Editing a nanobody against a YcfA family protein

The target was a YcfA family protein from Enterobacterales.

Target sequence: MIFYKLIPLKYREVVRALANLGFEMKPKKGTSHEQWIKKEDGHKWVVTVDKSHAPFSRDLIKSMAKQAGMSAKRFHSLCKGTISCDEVLADGLSRD

Starting nanobody sequence: DVQLVESGGGLVQAGGSLRLSCAASGFIFELYDLYWGRQAPGKGREWVSGISGFDTPKAYASSVKGRFTISRDNAKNTLYLQMNNLKPEDTALYYCARGVWLLGKSTKVYWGQGTQVTVSS

Predicted starting complex, target first:
């Protein structure tokens, strides 16, 4: 059994990952709560982000990851990830 | 609508320099990872450089590392590529790009129209 300790995520790290995953923030007024929405293949994904709770700890990371349709480990890795030619650009340059 | 408009290309002698610009609109610029790609005559499209959103690092293809510098100005919604010590093999149509990571297999890429760079020997 492997123990994982998730380093807290900054607000900017979360919203960068959501934007690059294709989520768009719904306009809001006067609140720290945000809805990040993606519609794909007839399915709607909604990730709730509360800026006032950043840096986000383990439970909030797990919640946002579930809302984004992925594991907490994968979500955290994407938020902390650096840009990589081999992973992202190869997919982005492939023919349809 | 996402729009990416490249400029700054031209004809330059080997050893020279050019600075490419990419004016972006239709999205929150600072959030997105951005890229430069190129396509040389008779060759496939290749990645040149990338820069992540916010305070994340830059990446370069080995063929341009040390000669090209990617940068961005979030206040002006503009991506740059400084190209120094240009070689004839750098001749290509240069594109800026915004990628979107998809759940699953592929990344969707928004491309600009490109700007031509021609390096004479």
């Amino acid at each position: 059994m492997i123990f994982y300790k998730l380093i807290p995520l900054k607000y900017r790290e979360v919203v960068r990952a959501l934007a690059n995953l294709g989520f768009e923030m719904k306009p809001k007024k006067g609140t720290s709560h945000e809805q990040w929405i993606k519609k794909e293949d007839g399915h709607k994904w909604v990730v709730t982000v509360d800026k006032s709770h950043a840096p986000f700890s383990r439970d909030l990371i797990k919640s946002m990851a579930k809302q984004a349709g992925m594991s907490a480990k994968r979500f955290h890795s994407l938020c902390k990830g650096t840009i990589s030619c081999d992973e992202v650009l190869a997919d982005g340059l492939s023919r349809d | 609508d996402v729009q990416l408009v490249e400029s700054g290309g031209g004809l330059v002698q080997a050893g020279g320099s050019l600075r490419l610009s990419c004016a972006a609109s239709g999205f929150i610029f600072e959030l997105y990872d951005l890229y430069w790609g190129r396509q040389a005559p008779g060759k496939g499209r290749e990645w040149v450089s990338g820069i992540s959103g916010f305070d994340t690092p830059k990446a370069y293809a080995s063929s341009v590392k040390g000669r090209f510098t990617i940068s961005r100005d979030n206040a002006k919604n503009t991506l740059y590529l400084q190209m120094n010590n240009l070689k004839p093999e750098d001749t290509a149509l240069y594109y800026c790009a915004r990628g979107v990571w998809l759940l699953g297999k592929s990344t969707k890429v928004y491309w600009g129209q490109g700007t031509q760079v021609t390096v004479s020997s």

Every structure and effect on binding reported here came from computation, not experiment.

With Gly99Val in CDR3, the binder was predicted to bind better than the starting design, and this variant became the current lead. Both glycine and valine only grazed target Asn20, but the pose shifted. Binder Leu102 and Leu103 gained backbone hydrogen bonds to target Arg74 and Glu40, respectively, while binder Leu31 lost one to Asn20. Valine restricts the backbone more than glycine and may have helped by shaping the loop.

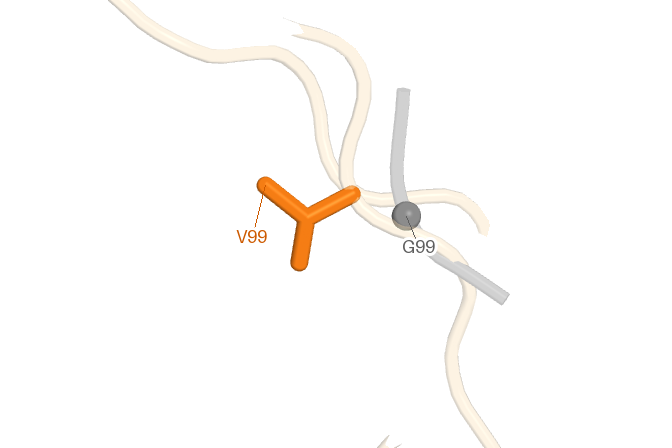
Gly99Val is shown with the old residue gray and the new orange; target residues, blue in the close-ups, are too distant to appear here. Each close-up shows one of several predicted models, with close polar atoms joined by dashes; the text goes by what most predictions agree on, which may be fewer bonds.

What Pro57Glu did to predicted binding was strengthen it, and the edit joined the current lead. Proline at this CDR2 position had only brushed target Ile83. Glutamate rested against target Thr82 and hydrogen-bonded to the Ile83 backbone, a bond that proline's side chain cannot make and a likely source of the gain.

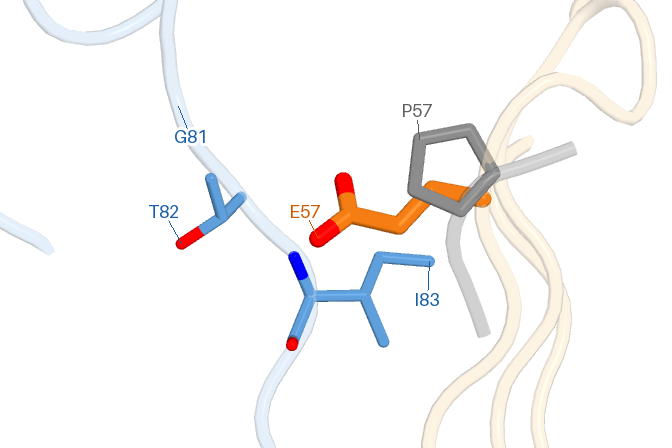
Pro57Glu is shown with target Gly81, Thr82 and Ile83.

Modelled binding after Asp33Gly, Tyr35Phe and Ser52Gly moved far below that of the current lead. No reliable pose emerged, so the new contacts were unknown. Previously, Asp33 in CDR1 had formed a salt bridge with target Arg16 and hydrogen bonds with Asn20, while binder Ser52 lay against target Ile83 and Tyr35 made only light contact. Stripping away polar groups plausibly hurt, but no single edit could be blamed.

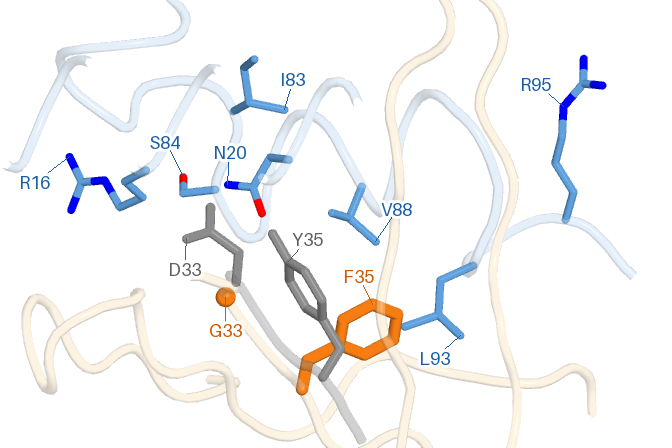
Asp33Gly and Tyr35Phe are shown with target residues including Arg16, Asn20 and Ile83.

Against the current lead, Gly104Asn was about equivalent in predicted binding and was not kept. This CDR3 glycine had no persistent contact, and asparagine merely skimmed target Glu40. A new contact between binder Ser106 and target Gly92 brought no evident benefit.

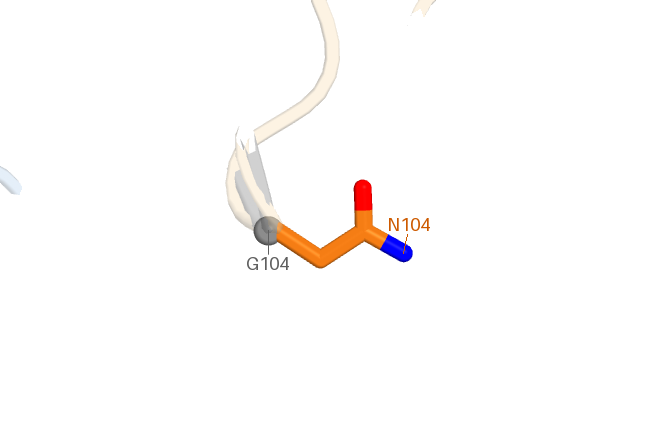
Gly104Asn is shown with no target residue near enough to draw.

Under Leu31Tyr, the computed interaction was essentially unaffected, and leucine stayed. Both side chains at this CDR1 position met target Trp36, but tyrosine exchanged target Ala19 for Val15, apparently an even trade of nonpolar contacts.

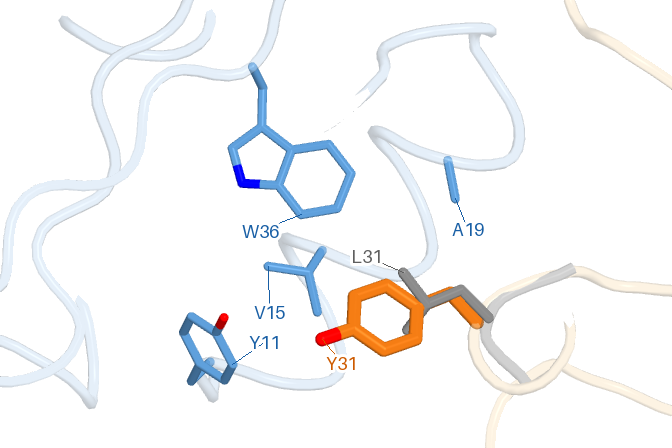
Leu31Tyr is shown with target Tyr11, Val15, Ala19 and Trp36.

With Gly53Ala, Glu57Arg and Lys105Gly in place, the binder was expected to bind far worse than the current lead. Alanine gained packing against target Arg16, but arginine lost glutamate's hold on target Thr82 and Ile83, and glycine gave up lysine's packing against target Arg74. Those losses may have contributed, as may crowding at position 53.

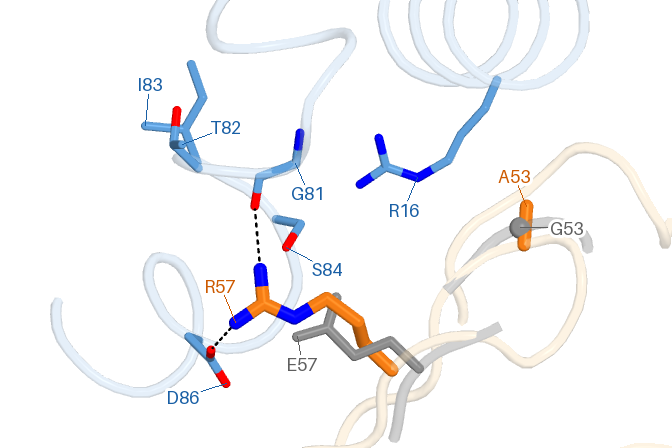
Glu57Arg and Gly53Ala are shown with target residues including Arg16, Thr82, Ile83 and Asp86.

What Ser52Met, Leu103Phe and Ser106Ala did to modelled binding was weaken it greatly. Binder Leu103 had lain against target Glu40 and Trp45, with backbone hydrogen bonds to Glu40 and Arg74. In a shifted pose, phenylalanine met target Arg74 and Leu78 without those bonds, methionine reached Arg16 as well as Ile83, and alanine hardly touched the target. The bulkier side chains may have displaced a well-fitted arrangement.

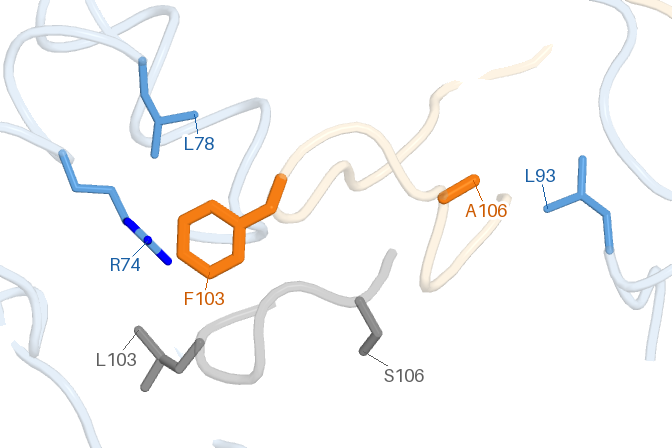
Leu103Phe and Ser106Ala are shown with target Arg74, Leu78 and Leu93, the old binder overlaid on the new pose.

Per the model, binding after Val99Gln moved downward from the current lead. Glutamine, like valine, scarcely reached target Asn20, but hydrogen bonds from binder Arg98 to the target Ala19 backbone and from binder Leu103 to target Glu40 disappeared. This again suggested that position 99 acted through the shape of CDR3.

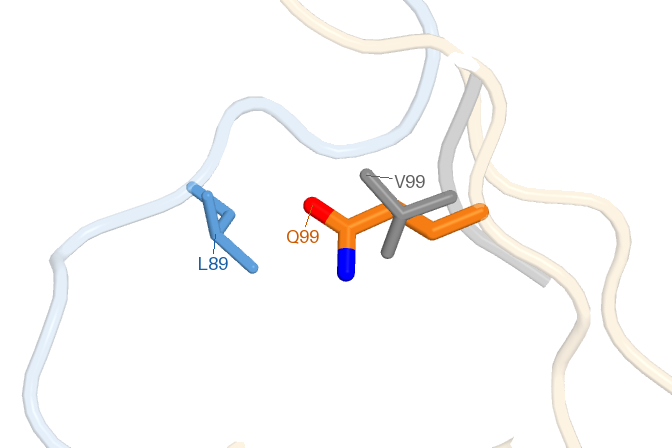
Val99Gln is shown with target Leu89.

Compared with the current lead, the variant carrying Tyr32Gln, Asp33Lys and Thr107Val was predicted to be far weaker. Glutamine traded packing against target Ala19 for a hydrogen bond to Asn20, and valine made no lasting contact. Lysine formed a salt bridge with target Glu87, but the one with Arg16 was lost. Putting a positive charge near that arginine was a plausible cost, though it was not tested alone.

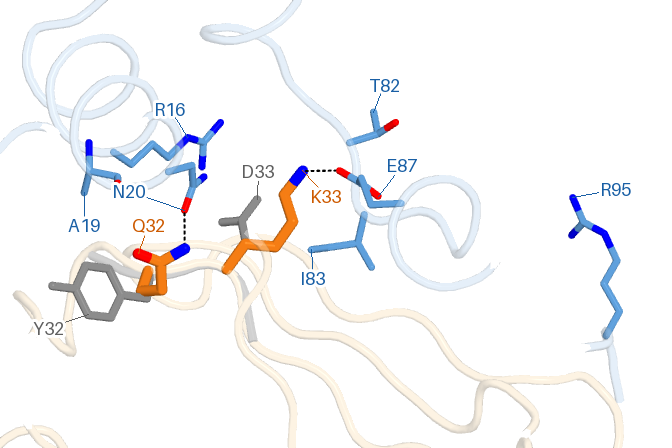
Asp33Lys and Tyr32Gln are shown with target residues including Arg16, Ala19, Asn20 and Glu87.

Under Ile28Val, predicted binding was about unchanged, and isoleucine was retained. Neither residue at this CDR1 position touched the target consistently. Binder Arg98 lost its hydrogen bond to target Ala19, suggesting that this bond alone was not decisive.

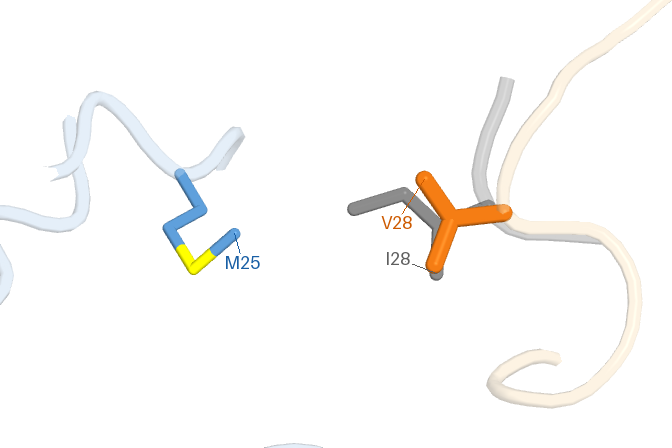
Ile28Val is shown with target Met25.

With Phe54Asp in CDR2, the binder was computed to bind far worse. The ring had lain across target Arg12, Val15 and Arg16, whereas aspartate held no stable contact. Arginines offer nonpolar stems as well as charged tips, and the short acid probably could neither cover the stems nor pair well with the tips.

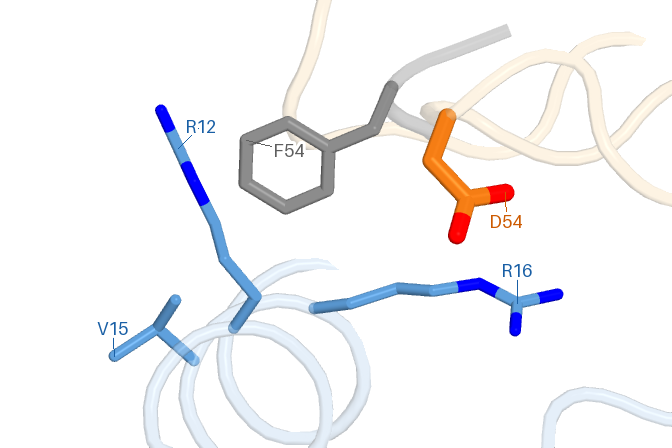
Phe54Asp is shown with target Arg12, Val15 and Arg16.

The predicted effect of Val100Ser was to weaken binding sharply. This CDR3 valine had nestled against target Leu21, while the smaller, polar serine only grazed Asn20. Binder Leu31 and Trp47 also lost their packing with target Trp36 and Cys85, respectively, so a nonpolar residue here may have steadied the wider interface.

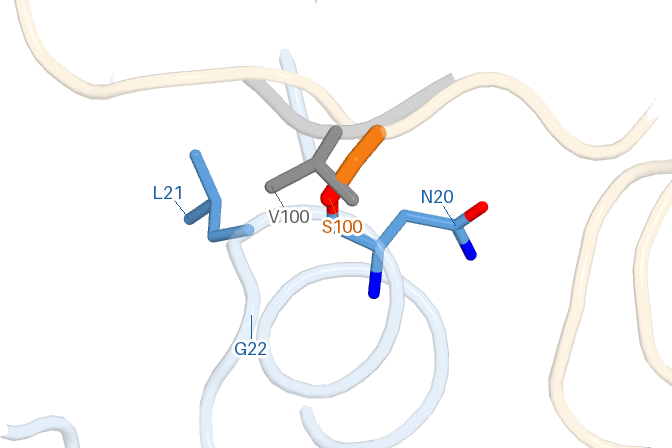
Val100Ser is shown with target Asn20, Leu21 and Gly22.

Modelled binding after Gly50Leu, Ile51Val and Trp101Lys fell far below the current lead. In CDR3, lysine kept the backbone hydrogen bond with target Asn20 and gained a salt bridge to Glu87, but lost tryptophan's packing against Asn20, Leu21 and Leu78. In CDR2, leucine met target Ile83 and Leu93, while valine had no regular contact. The pose shifted and binder Glu57 lost its hydrogen bond, so the new contacts seemingly came at the expense of better ones.

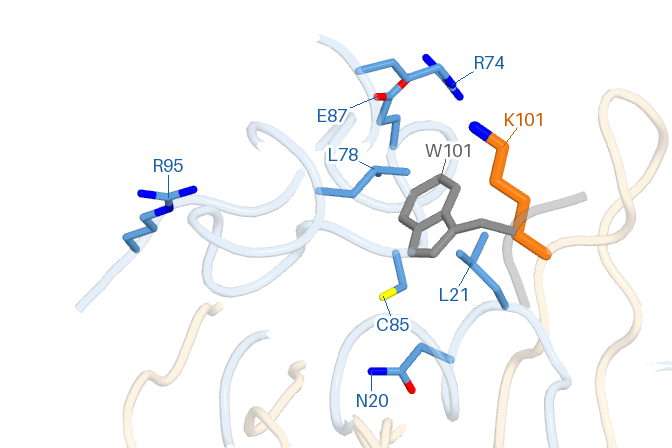
Trp101Lys is shown with target residues including Asn20, Leu21, Leu78 and Glu87.

Set against the current lead, Gly53Glu was far weaker in the prediction. This CDR2 glycine had lightly touched target Arg16, but with glutamate the binder could not be placed with confidence, leaving no contacts to interpret. The site may have lacked room, or needed a backbone shape suited to glycine.

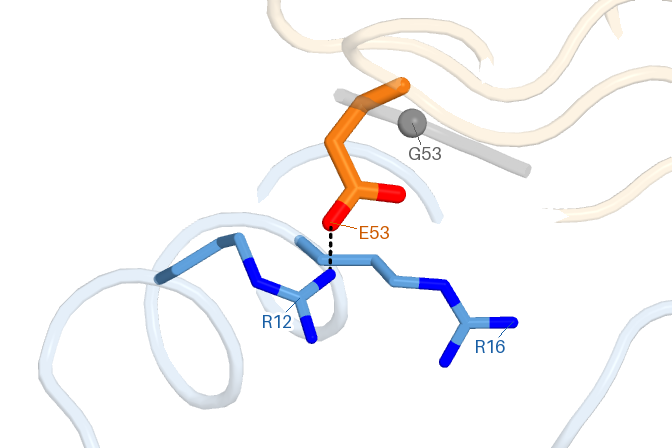
Gly53Glu is shown with target Arg12 and Arg16.

Under Ser52Gly alone, the modelled interaction was disfavored. Serine's packing against target Ile83 dwindled to a light touch, and binder Trp101 lost contact with target Leu78. Even this small CDR2 side chain appeared to fill useful space.

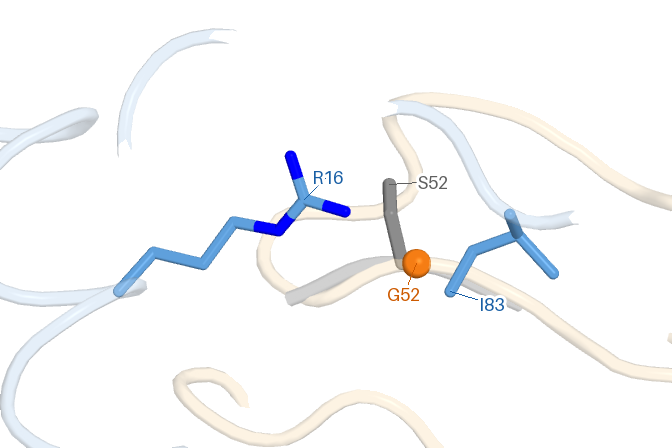
Ser52Gly is shown with target Arg16 and Ile83.

With Leu31Met, Tyr32Val and Val100Ile, the binder was predicted to bind better, and all three edits entered the current lead. Methionine kept target Trp36 and exchanged Ala19 for Val15, valine preserved tyrosine's contact with Ala19, and isoleucine reached Gly22 as well as Leu21. Binder Ile28 also gained contact with target Trp36, while binder Trp101 lost Leu78. A closer nonpolar fit was a reasonable explanation, though the credit could not be divided among the edits.

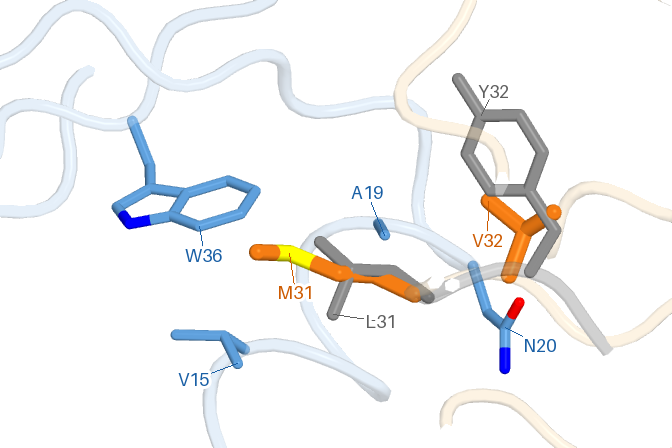
Leu31Met and Tyr32Val are shown with target Val15, Ala19, Asn20 and Trp36.

What Asp33Phe did to this new lead's computed binding was weaken it. The ring lay against target Arg16, Asn20 and Ile83, and the backbone hydrogen bond to Asn20 survived. The salt bridge and side-chain hydrogen bond did not, and contacts gained elsewhere apparently could not replace them.

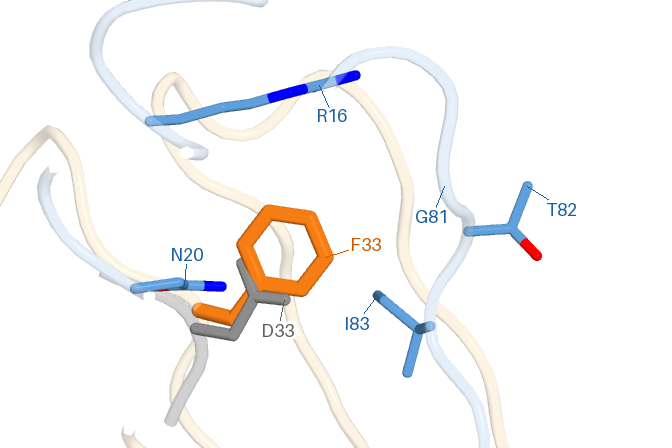
Asp33Phe is shown with target residues including Arg16, Asn20 and Ile83.

Per the model, binding after Val32His, Trp101Asp and Thr107Tyr moved downward. Histidine still met target Ala19, and tyrosine found no steady partner. Aspartate kept the backbone bond with target Asn20 but lost tryptophan's packing there, and binder Leu102 lost its bond to target Arg74. A loosened CDR3 was one possible cause.

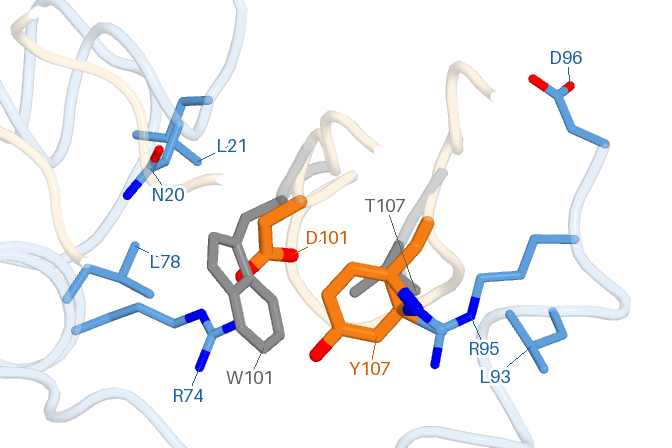
Trp101Asp and Thr107Tyr are shown with target residues including Asn20, Leu21, Arg74 and Arg95.

Against the current lead, Phe54Glu was predicted to be weaker. Unlike the shorter aspartate, glutamate reached target Arg12, packing against it and forming a salt bridge, but it gave up Val15 and Arg16. An exposed charge pair seemed worth less than the ring's broad coverage.

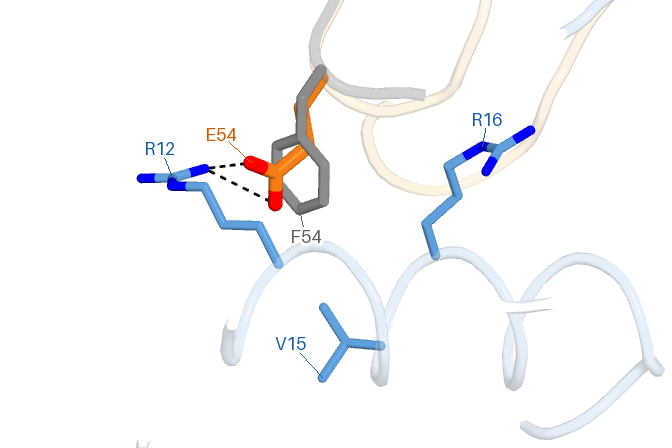
Phe54Glu is shown with target Arg12, Val15 and Arg16.

The best design overall carried Leu31Met, Tyr32Val, Pro57Glu, Gly99Val and Val100Ile. It was predicted to bind far better than the starting nanobody, with a confidently modelled interface.

Final sequence: DVQLVESGGGLVQAGGSLRLSCAASGFIFEMVDLYWGRQAPGKGREWVSGISGFDTEKAYASSVKGRFTISRDNAKNTLYLQMNNLKPEDTALYYCARVIWLLGKSTKVYWGQGTQVTVSS

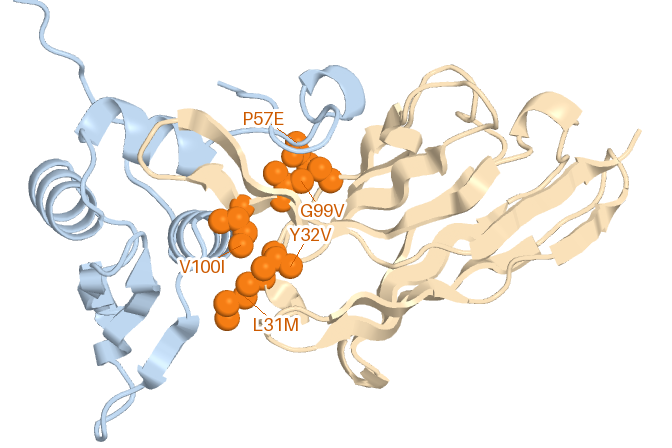
The final complex is shown with the target pale blue, the binder pale orange and the changed side chains as orange spheres.

The predictions favored nonpolar binder side chains along the target stretch from Arg12 to Gly22: an aromatic ring at 54, valine or isoleucine at 100, and hydrophobic residues at 31 and 32, where there was some latitude. They also favored well-placed polar residues, with binder Asp33 engaging target Arg16 and Asn20, Glu57 bonding to the target Ile83 backbone, and Ser52 resting against that same isoleucine. In CDR3 they preferred Val99, probably for loop shape. Binder Trp101 against target Asn20 and Leu103 against target Glu40 and Trp45 also appeared worth keeping, although both were changed only alongside other edits.

The predictions argued against glutamate at 53, glycine at 52, polar replacements at 99 or 100, removing the acid at 33, and trading the ring at 54 for a charge, even beside the target's arginines.